# Mutational analysis of a minibinder against excinuclease ABC subunit A

The target is a bacterial sequence annotated as excinuclease ABC subunit A, possibly a single domain of it.

Target sequence: MIRSFRCRDTQALFSGKPVRRFGSIARVAFRKLSLRKLAILDAAAGLNDLQIPPGNRLEPLRGDRHGQHSIRINDQFRLCFHWTEAGPEDVEIVDYH

Starting minibinder, 63 residues: MEFKDPYIDEDGNLYLPDINDDGEYEYERFDFGNTRRGRREARRQQRFYRRALRRFDRRLRRQ

Co-folded model of the target and the binder:
Amino acid sequence: MIRSFRCRDTQALFSGKPVRRFGSIARVAFRKLSLRKLAILDAAAGLNDLQIPPGNRLEPLRGDRHGQHSIRINDQFRLCFHWTEAGPEDVEIVDYH
Amino acid sequence: MEFKDPYIDEDGNLYLPDINDDGEYEYERFDFGNTRRGRREARRQQRFYRRALRRFDRRLRRQ
């Protein structure tokens, strides 16, 4: 179960609230896909659960995000988080372009 | 949009309903092997993914 969010827009999206940053008609597919990935993260009991589907591209992060992991949303965005024994923390949608 | 459920076929392959970048549903196939261990793993993953899909569906309906 997701324990915390790093950004308000990611939290609002997961809570079913309108999110202006991601709300354009061109982003309808992005909102659906992001919510799917958030739901997968929320249900995961361990990091290994996130290797499936392999399109998640679960990766350990480096540099300034050392100790974090990410899963793919699309070619532009990933879902970043700290994995803890209590669950994923500091969940954030991050632009990788 | 109709909820699609993961399933396991007679050969022990797990089919997961995934969403492509266009927001359309596609099944992805995963082979854990047609052994007792492989079938157990497939069922474990199926149960996990069902939980995720229920959480996704609930939240999608509220938006």

The site is largely helical. It runs from the target's basic R31, K32 and R36 through the nonpolar A39, I40 and A43 to a loop carrying I52, P53 and P54. The binder faces it with strands and a long helix. Structures and binding effects alike are computed rather than measured. Each variant is made from, and compared with, the best design so far, called the baseline.

## F48Y

F48Y is of interest because it does not move predicted binding. On the binder's helix, F48 lies against target A43, A44 and D49. Tyrosine keeps this packing and adds a hydrogen bond to the backbone of target I40, which suggests that the shared ring matters more than the hydroxyl. F48 is retained.

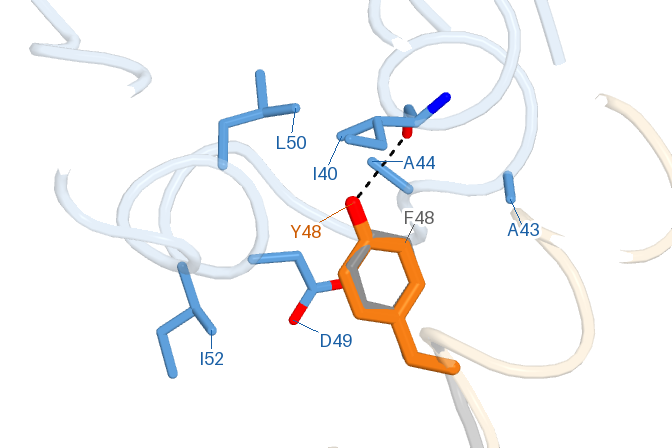
F48Y, with the old side chain in gray, the new one in orange, and target residues including I40, A43, A44 and D49 in blue. Dashes in these pictures mark polar contacts in a single prediction; a bond that most other predictions lack is treated as absent in the text.

## R55K

Here R55K keeps predicted binding steady. Both side chains reach from the helix to pack against target D42 and A43 and form a salt bridge with D42. Lysine lacks arginine's hydrogen bond to the D42 backbone, which therefore appears dispensable. The baseline is unchanged.

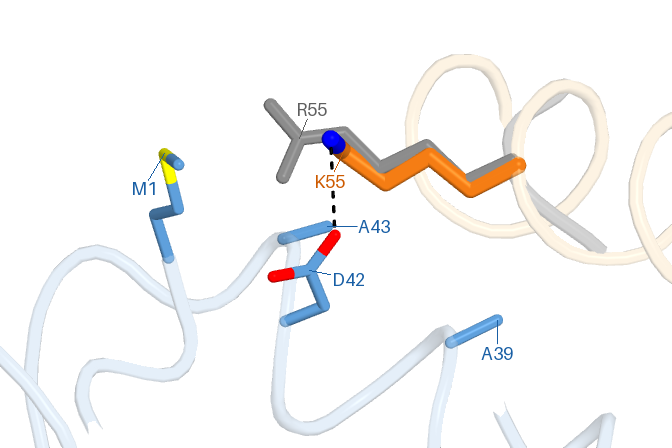
R55K beside target A39, D42 and A43.

## L16I/D21E/Y25E/F56L

The predicted outcome of L16I/D21E/Y25E/F56L is a less stable complex. In a binder loop, E21 loses aspartate's salt bridge to target R72 and packing with N74, yet stays near the like-charged D75. On the helix, L56 keeps target L35 but exchanges K32 and R36 for A39. In the strands, I16 remains marginal and E25 gains a salt bridge to target K32.

Other contacts also shift, and binder G23 and R59 lose hydrogen bonds to the target backbone. No single mutation can be blamed, and none is kept.

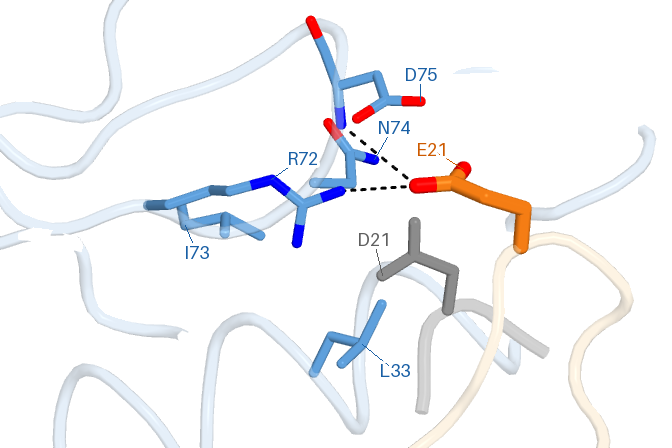
D21E beside target R72, N74 and D75.

## Y25V

As a variant of the baseline, Y25V is predicted to be a weaker binder. The strand residue Y25 only grazes target K32 and R36, but valine makes no lasting contact, and binder D18 loses its packing against target P53. The larger ring may help position the strands, and it is retained.

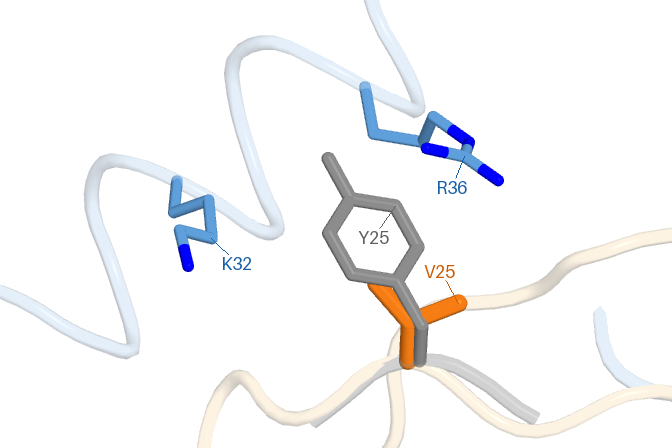
Y25V beside target K32 and R36.

## F48G

Given F48G, binding is expected to be greatly diminished. The complex cannot be modelled reliably, so the new contacts are unknown. Glycine removes the ring covering target A43, A44 and D49 and tends to loosen helices, and either effect could explain the loss. The mutation is discarded.

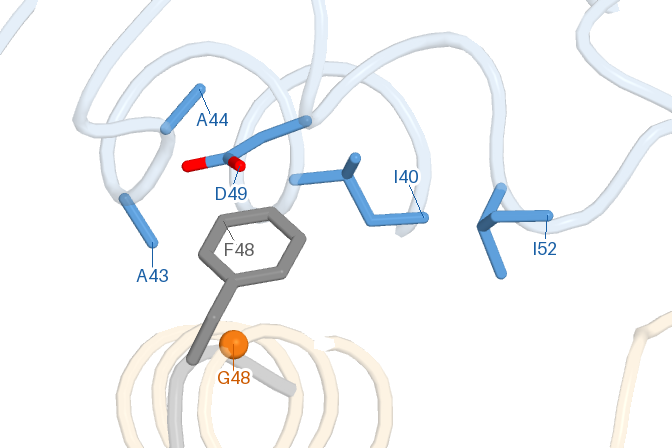
F48G beside target A43, A44 and D49.

## R55Y

R55Y merits attention because it severely impairs predicted binding. No dependable placement of the binder emerges. Unlike arginine and lysine, tyrosine cannot form a salt bridge with target D42, so the position probably needs a positive charge, a flexible chain or both. R55 stays.

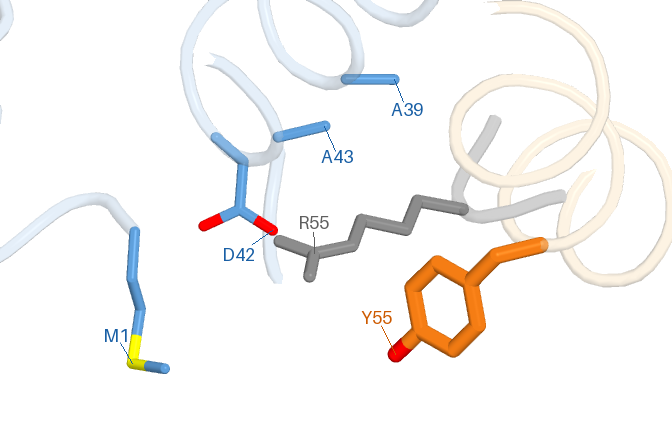
R55Y beside target A39, D42 and A43.

## G23Q

Here G23Q sharply lowers predicted binding. The strand residue G23 makes a backbone hydrogen bond to target K32, whereas with glutamine the bound arrangement is uncertain. A long side chain may not fit where the two proteins approach so closely. The variant is set aside.

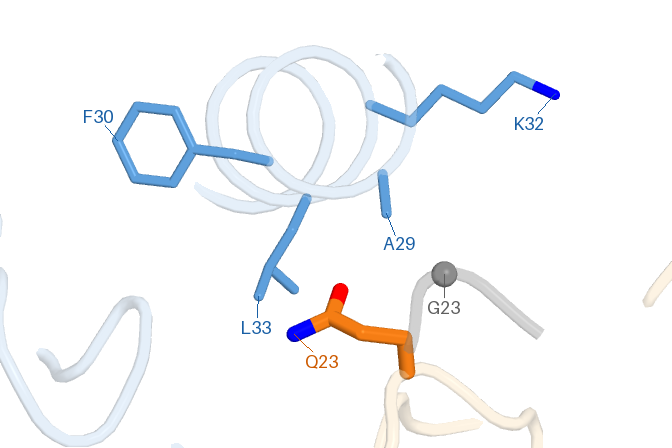
G23Q beside target A29, K32 and L33.

## A52N

The computed outcome of A52N is a destabilized complex. Alanine on the helix rests against target I40, while asparagine instead hydrogen bonds to target R36 and the A39 backbone. Although further contacts appear, binder P17 and R55 lose their hydrogen bonds to target R36 and D42, respectively. A larger, polar residue seems to disturb a close fit, and A52 is retained.

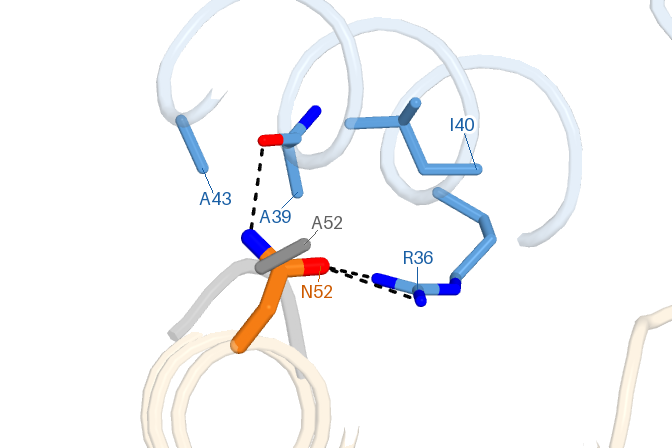
A52N beside target R36, A39 and I40.

## R59L

Relative to the baseline, R59L is predicted to be a stronger binder. Near the helix's end, R59 packs against target F14 and L35 and hydrogen bonds to the F14 backbone. Leucine gives up that bond, keeps both packing partners and adds target A39. This nonpolar patch plausibly prefers a hydrocarbon side chain to a charged one. R59L joins the baseline.

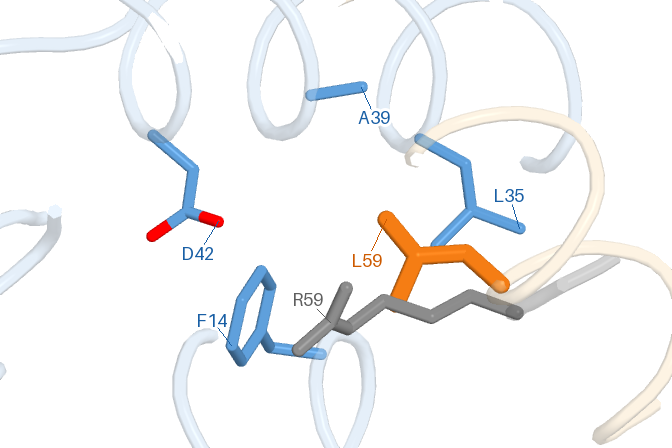
R59L beside target F14, L35 and A39.

## F30P

With F30P, the expectation is diminished binding. From its strand, F30 spans target I52, P53 and P54, while proline reaches only I52. Reduced coverage of this loop may contribute, as may strand distortion, since proline has a constrained backbone and no amide hydrogen. It is not adopted.

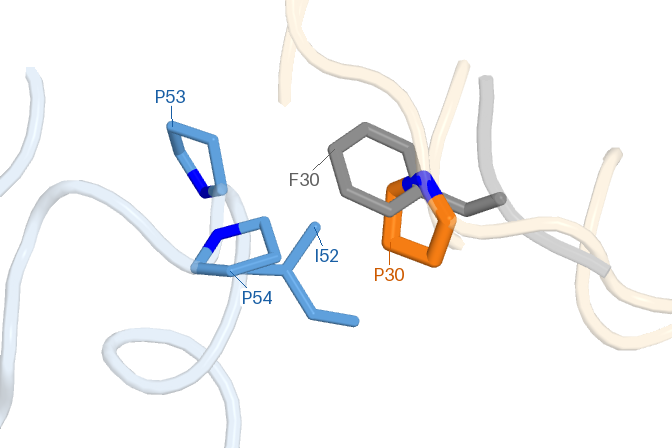
F30P beside target I52, P53 and P54.

## D18V

D18V is of interest because it improves predicted binding. In the current baseline, D18 only brushes target R36 and P53, whereas valine packs against P53. A β-branched, nonpolar residue probably suits both the binder's strand and the target's proline ring. D18V is carried forward with R59L.

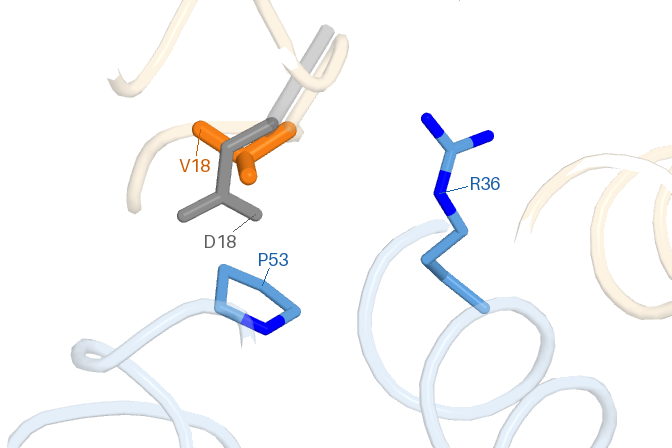
D18V beside target R36 and P53.

## K4P/V18D/Q46E/L53I

Here K4P/V18D/Q46E/L53I lowers predicted binding. Binder positions 4 and 46 have no persistent target contact before or after, and position 53 remains at the fringe of target R36. Restoring D18 forfeits valine's packing with target P53 and reverses the previous gain, making it the likeliest cause, although the others may contribute. All four are dropped.

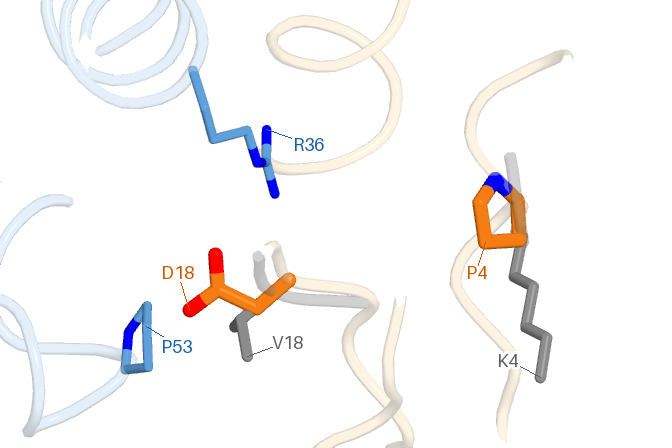
V18D and K4P, shown with target R36 and P53.

## Y49F

The modelled outcome of Y49F is a complex of about the same stability. Both rings pack from the helix against target I40 and P53. Removing the hydroxyl costs a hydrogen bond to target R36, so packing appears to be the main contribution. Y49 stays.

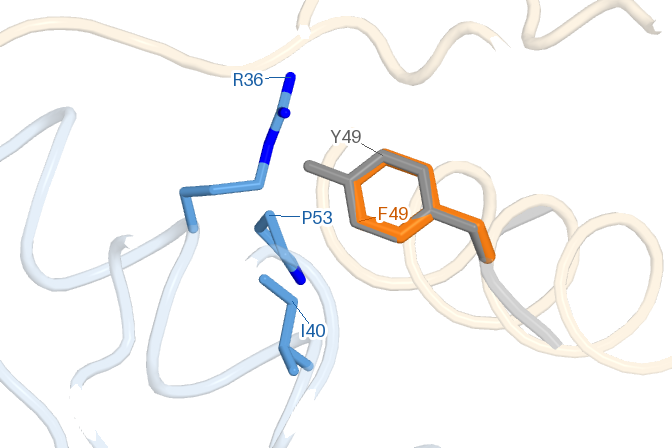
Y49F beside target R36, I40 and P53.

## F56Y

As a variant of the baseline, F56Y is predicted to bind about equally well. Tyrosine keeps phenylalanine's contacts with target L35 and R36 but loses K32, while binder E28 gains contact with target P54. Either aromatic ring seems adequate, and F56 is retained.

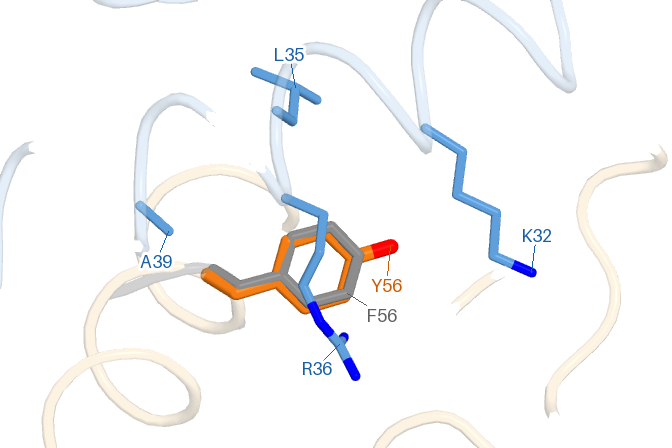
F56Y beside target K32, L35 and R36.

## R37E

Given R37E, binding is expected to be essentially unaltered. Neither side chain at this binder helix position makes lasting contact with the target, which probably explains why charge reversal is tolerated. The baseline stands.

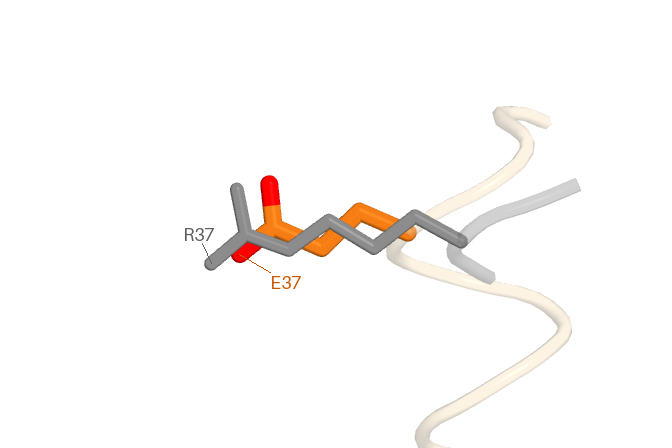
R37E, with no target residue close enough to be drawn.

## D5Q/G23A/F30V/F32Y

D5Q/G23A/F30V/F32Y merits attention because it improves predicted binding. Binder A23 trades glycine's backbone hydrogen bond to target K32 for packing against A29, suggesting room for a methyl group where glutamine fares poorly. V30 keeps target P54 but releases I52, Y32 only skims that same isoleucine, and position 5 remains out of contact.

Elsewhere, binder E28 gains packing with target P54, and binder F48 with target I52. The benefit may reflect a resettled interface and cannot be assigned to one mutation. All four enter the baseline.

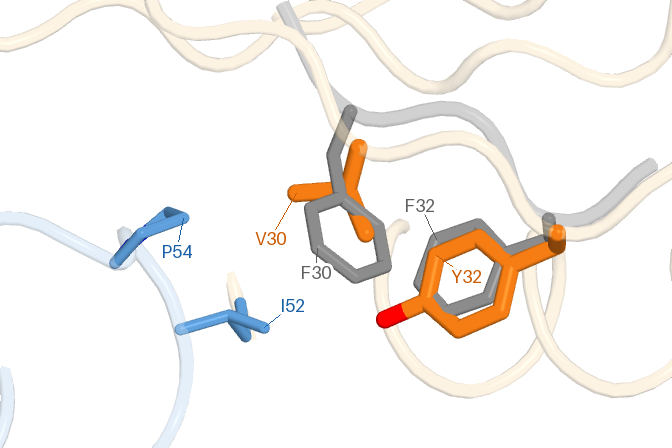
F30V and F32Y beside target I52 and P54.

## V18L

Here V18L lowers predicted binding. Leucine meets target P53 as valine does, and some new packing appears elsewhere. However, binder L16 loses target I52, and binder E28 loses both target P54 and a hydrogen bond to the G55 backbone. The longer side chain may displace the strands, implying that shape matters alongside hydrophobicity. V18 stays.

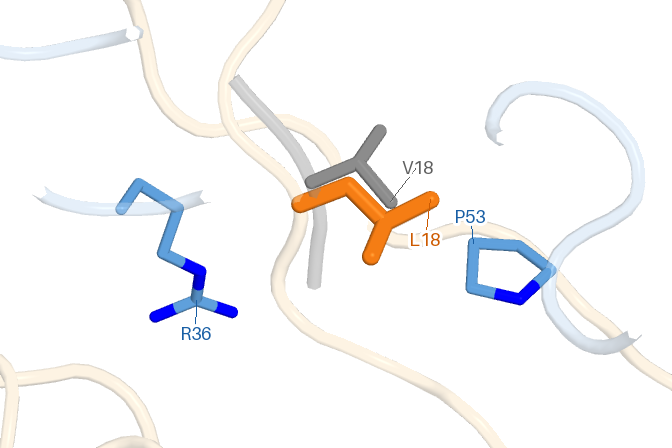
V18L beside target R36 and P53.

## P17E

The predicted outcome of P17E is a complex of similar stability. This strand position hydrogen bonds to target R36 through its backbone, which glutamate also does, so the side chain apparently matters little. P17 is retained.

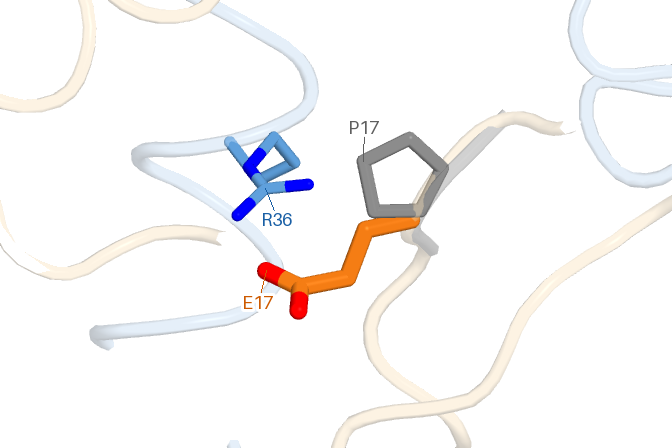
P17E beside target R36.

## M1Y/F48M/L60Y/Q63M

Relative to the baseline, M1Y/F48M/L60Y/Q63M is predicted to be a weaker binder. Binder M48 keeps target A44 and D49 but loses A43 and I52. M63 replaces a hydrogen bond to target R31 with packing, Y60 settles against target K32, and binder position 1 stays out of contact. Binder R55 and L59 both lose target A39. Removal of the ring at position 48 is a plausible cause, though it is not isolated here. The set is discarded.

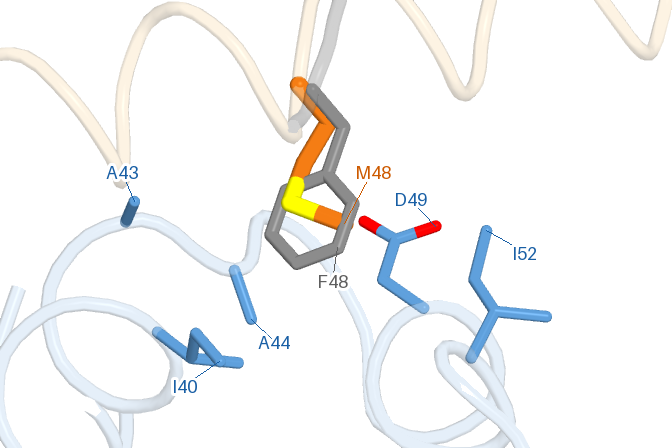
F48M beside target A43, A44, D49 and I52.

## The final design: D5Q/D18V/G23A/F30V/F32Y/R59L

The best design combines R59L, D18V and D5Q/G23A/F30V/F32Y. It is predicted to bind far better than the starting design, and its interface is modelled with confidence.

Final sequence: MEFKQPYIDEDGNLYLPVINDDAEYEYERVDYGNTRRGRREARRQQRFYRRALRRFDRLLRRQ

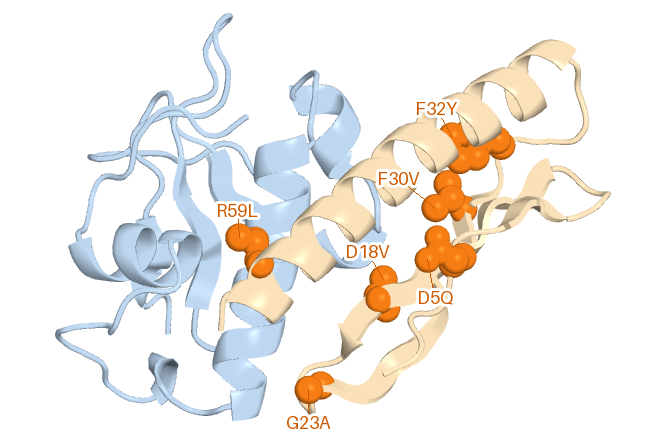
The final complex, with the target in pale blue, the binder in pale orange and side chains that differ from the start as orange spheres.

Along the binder's helix, the predictions favor aromatic rings at positions 48, 49 and 56, where phenylalanine and tyrosine perform alike. They also favor a small alanine at 52 against target I40, arginine or lysine at 55 against target D42, and leucine at 59 on the target's F14, L35 and A39 patch.

In the strands, they favor valine at 18 against target P53 and a small residue at 23. Alanine at 23 and valine at 30 are supported only as part of a combination. The modelled interface also rests on binder I19 against target K32, L33 and R36, the backbone of position 17 against target R36, and the loop residue D21 paired with target R72, although none of these contacts is removed in isolation.

The predictions argue against glycine at 48, tyrosine at 55 and glutamine at 23 most strongly, and also against asparagine at 52, proline at 30, valine at 25, and aspartate or leucine at 18. Overall, they favor closely fitted nonpolar packing and preserved salt bridges over additional hydrogen bonds.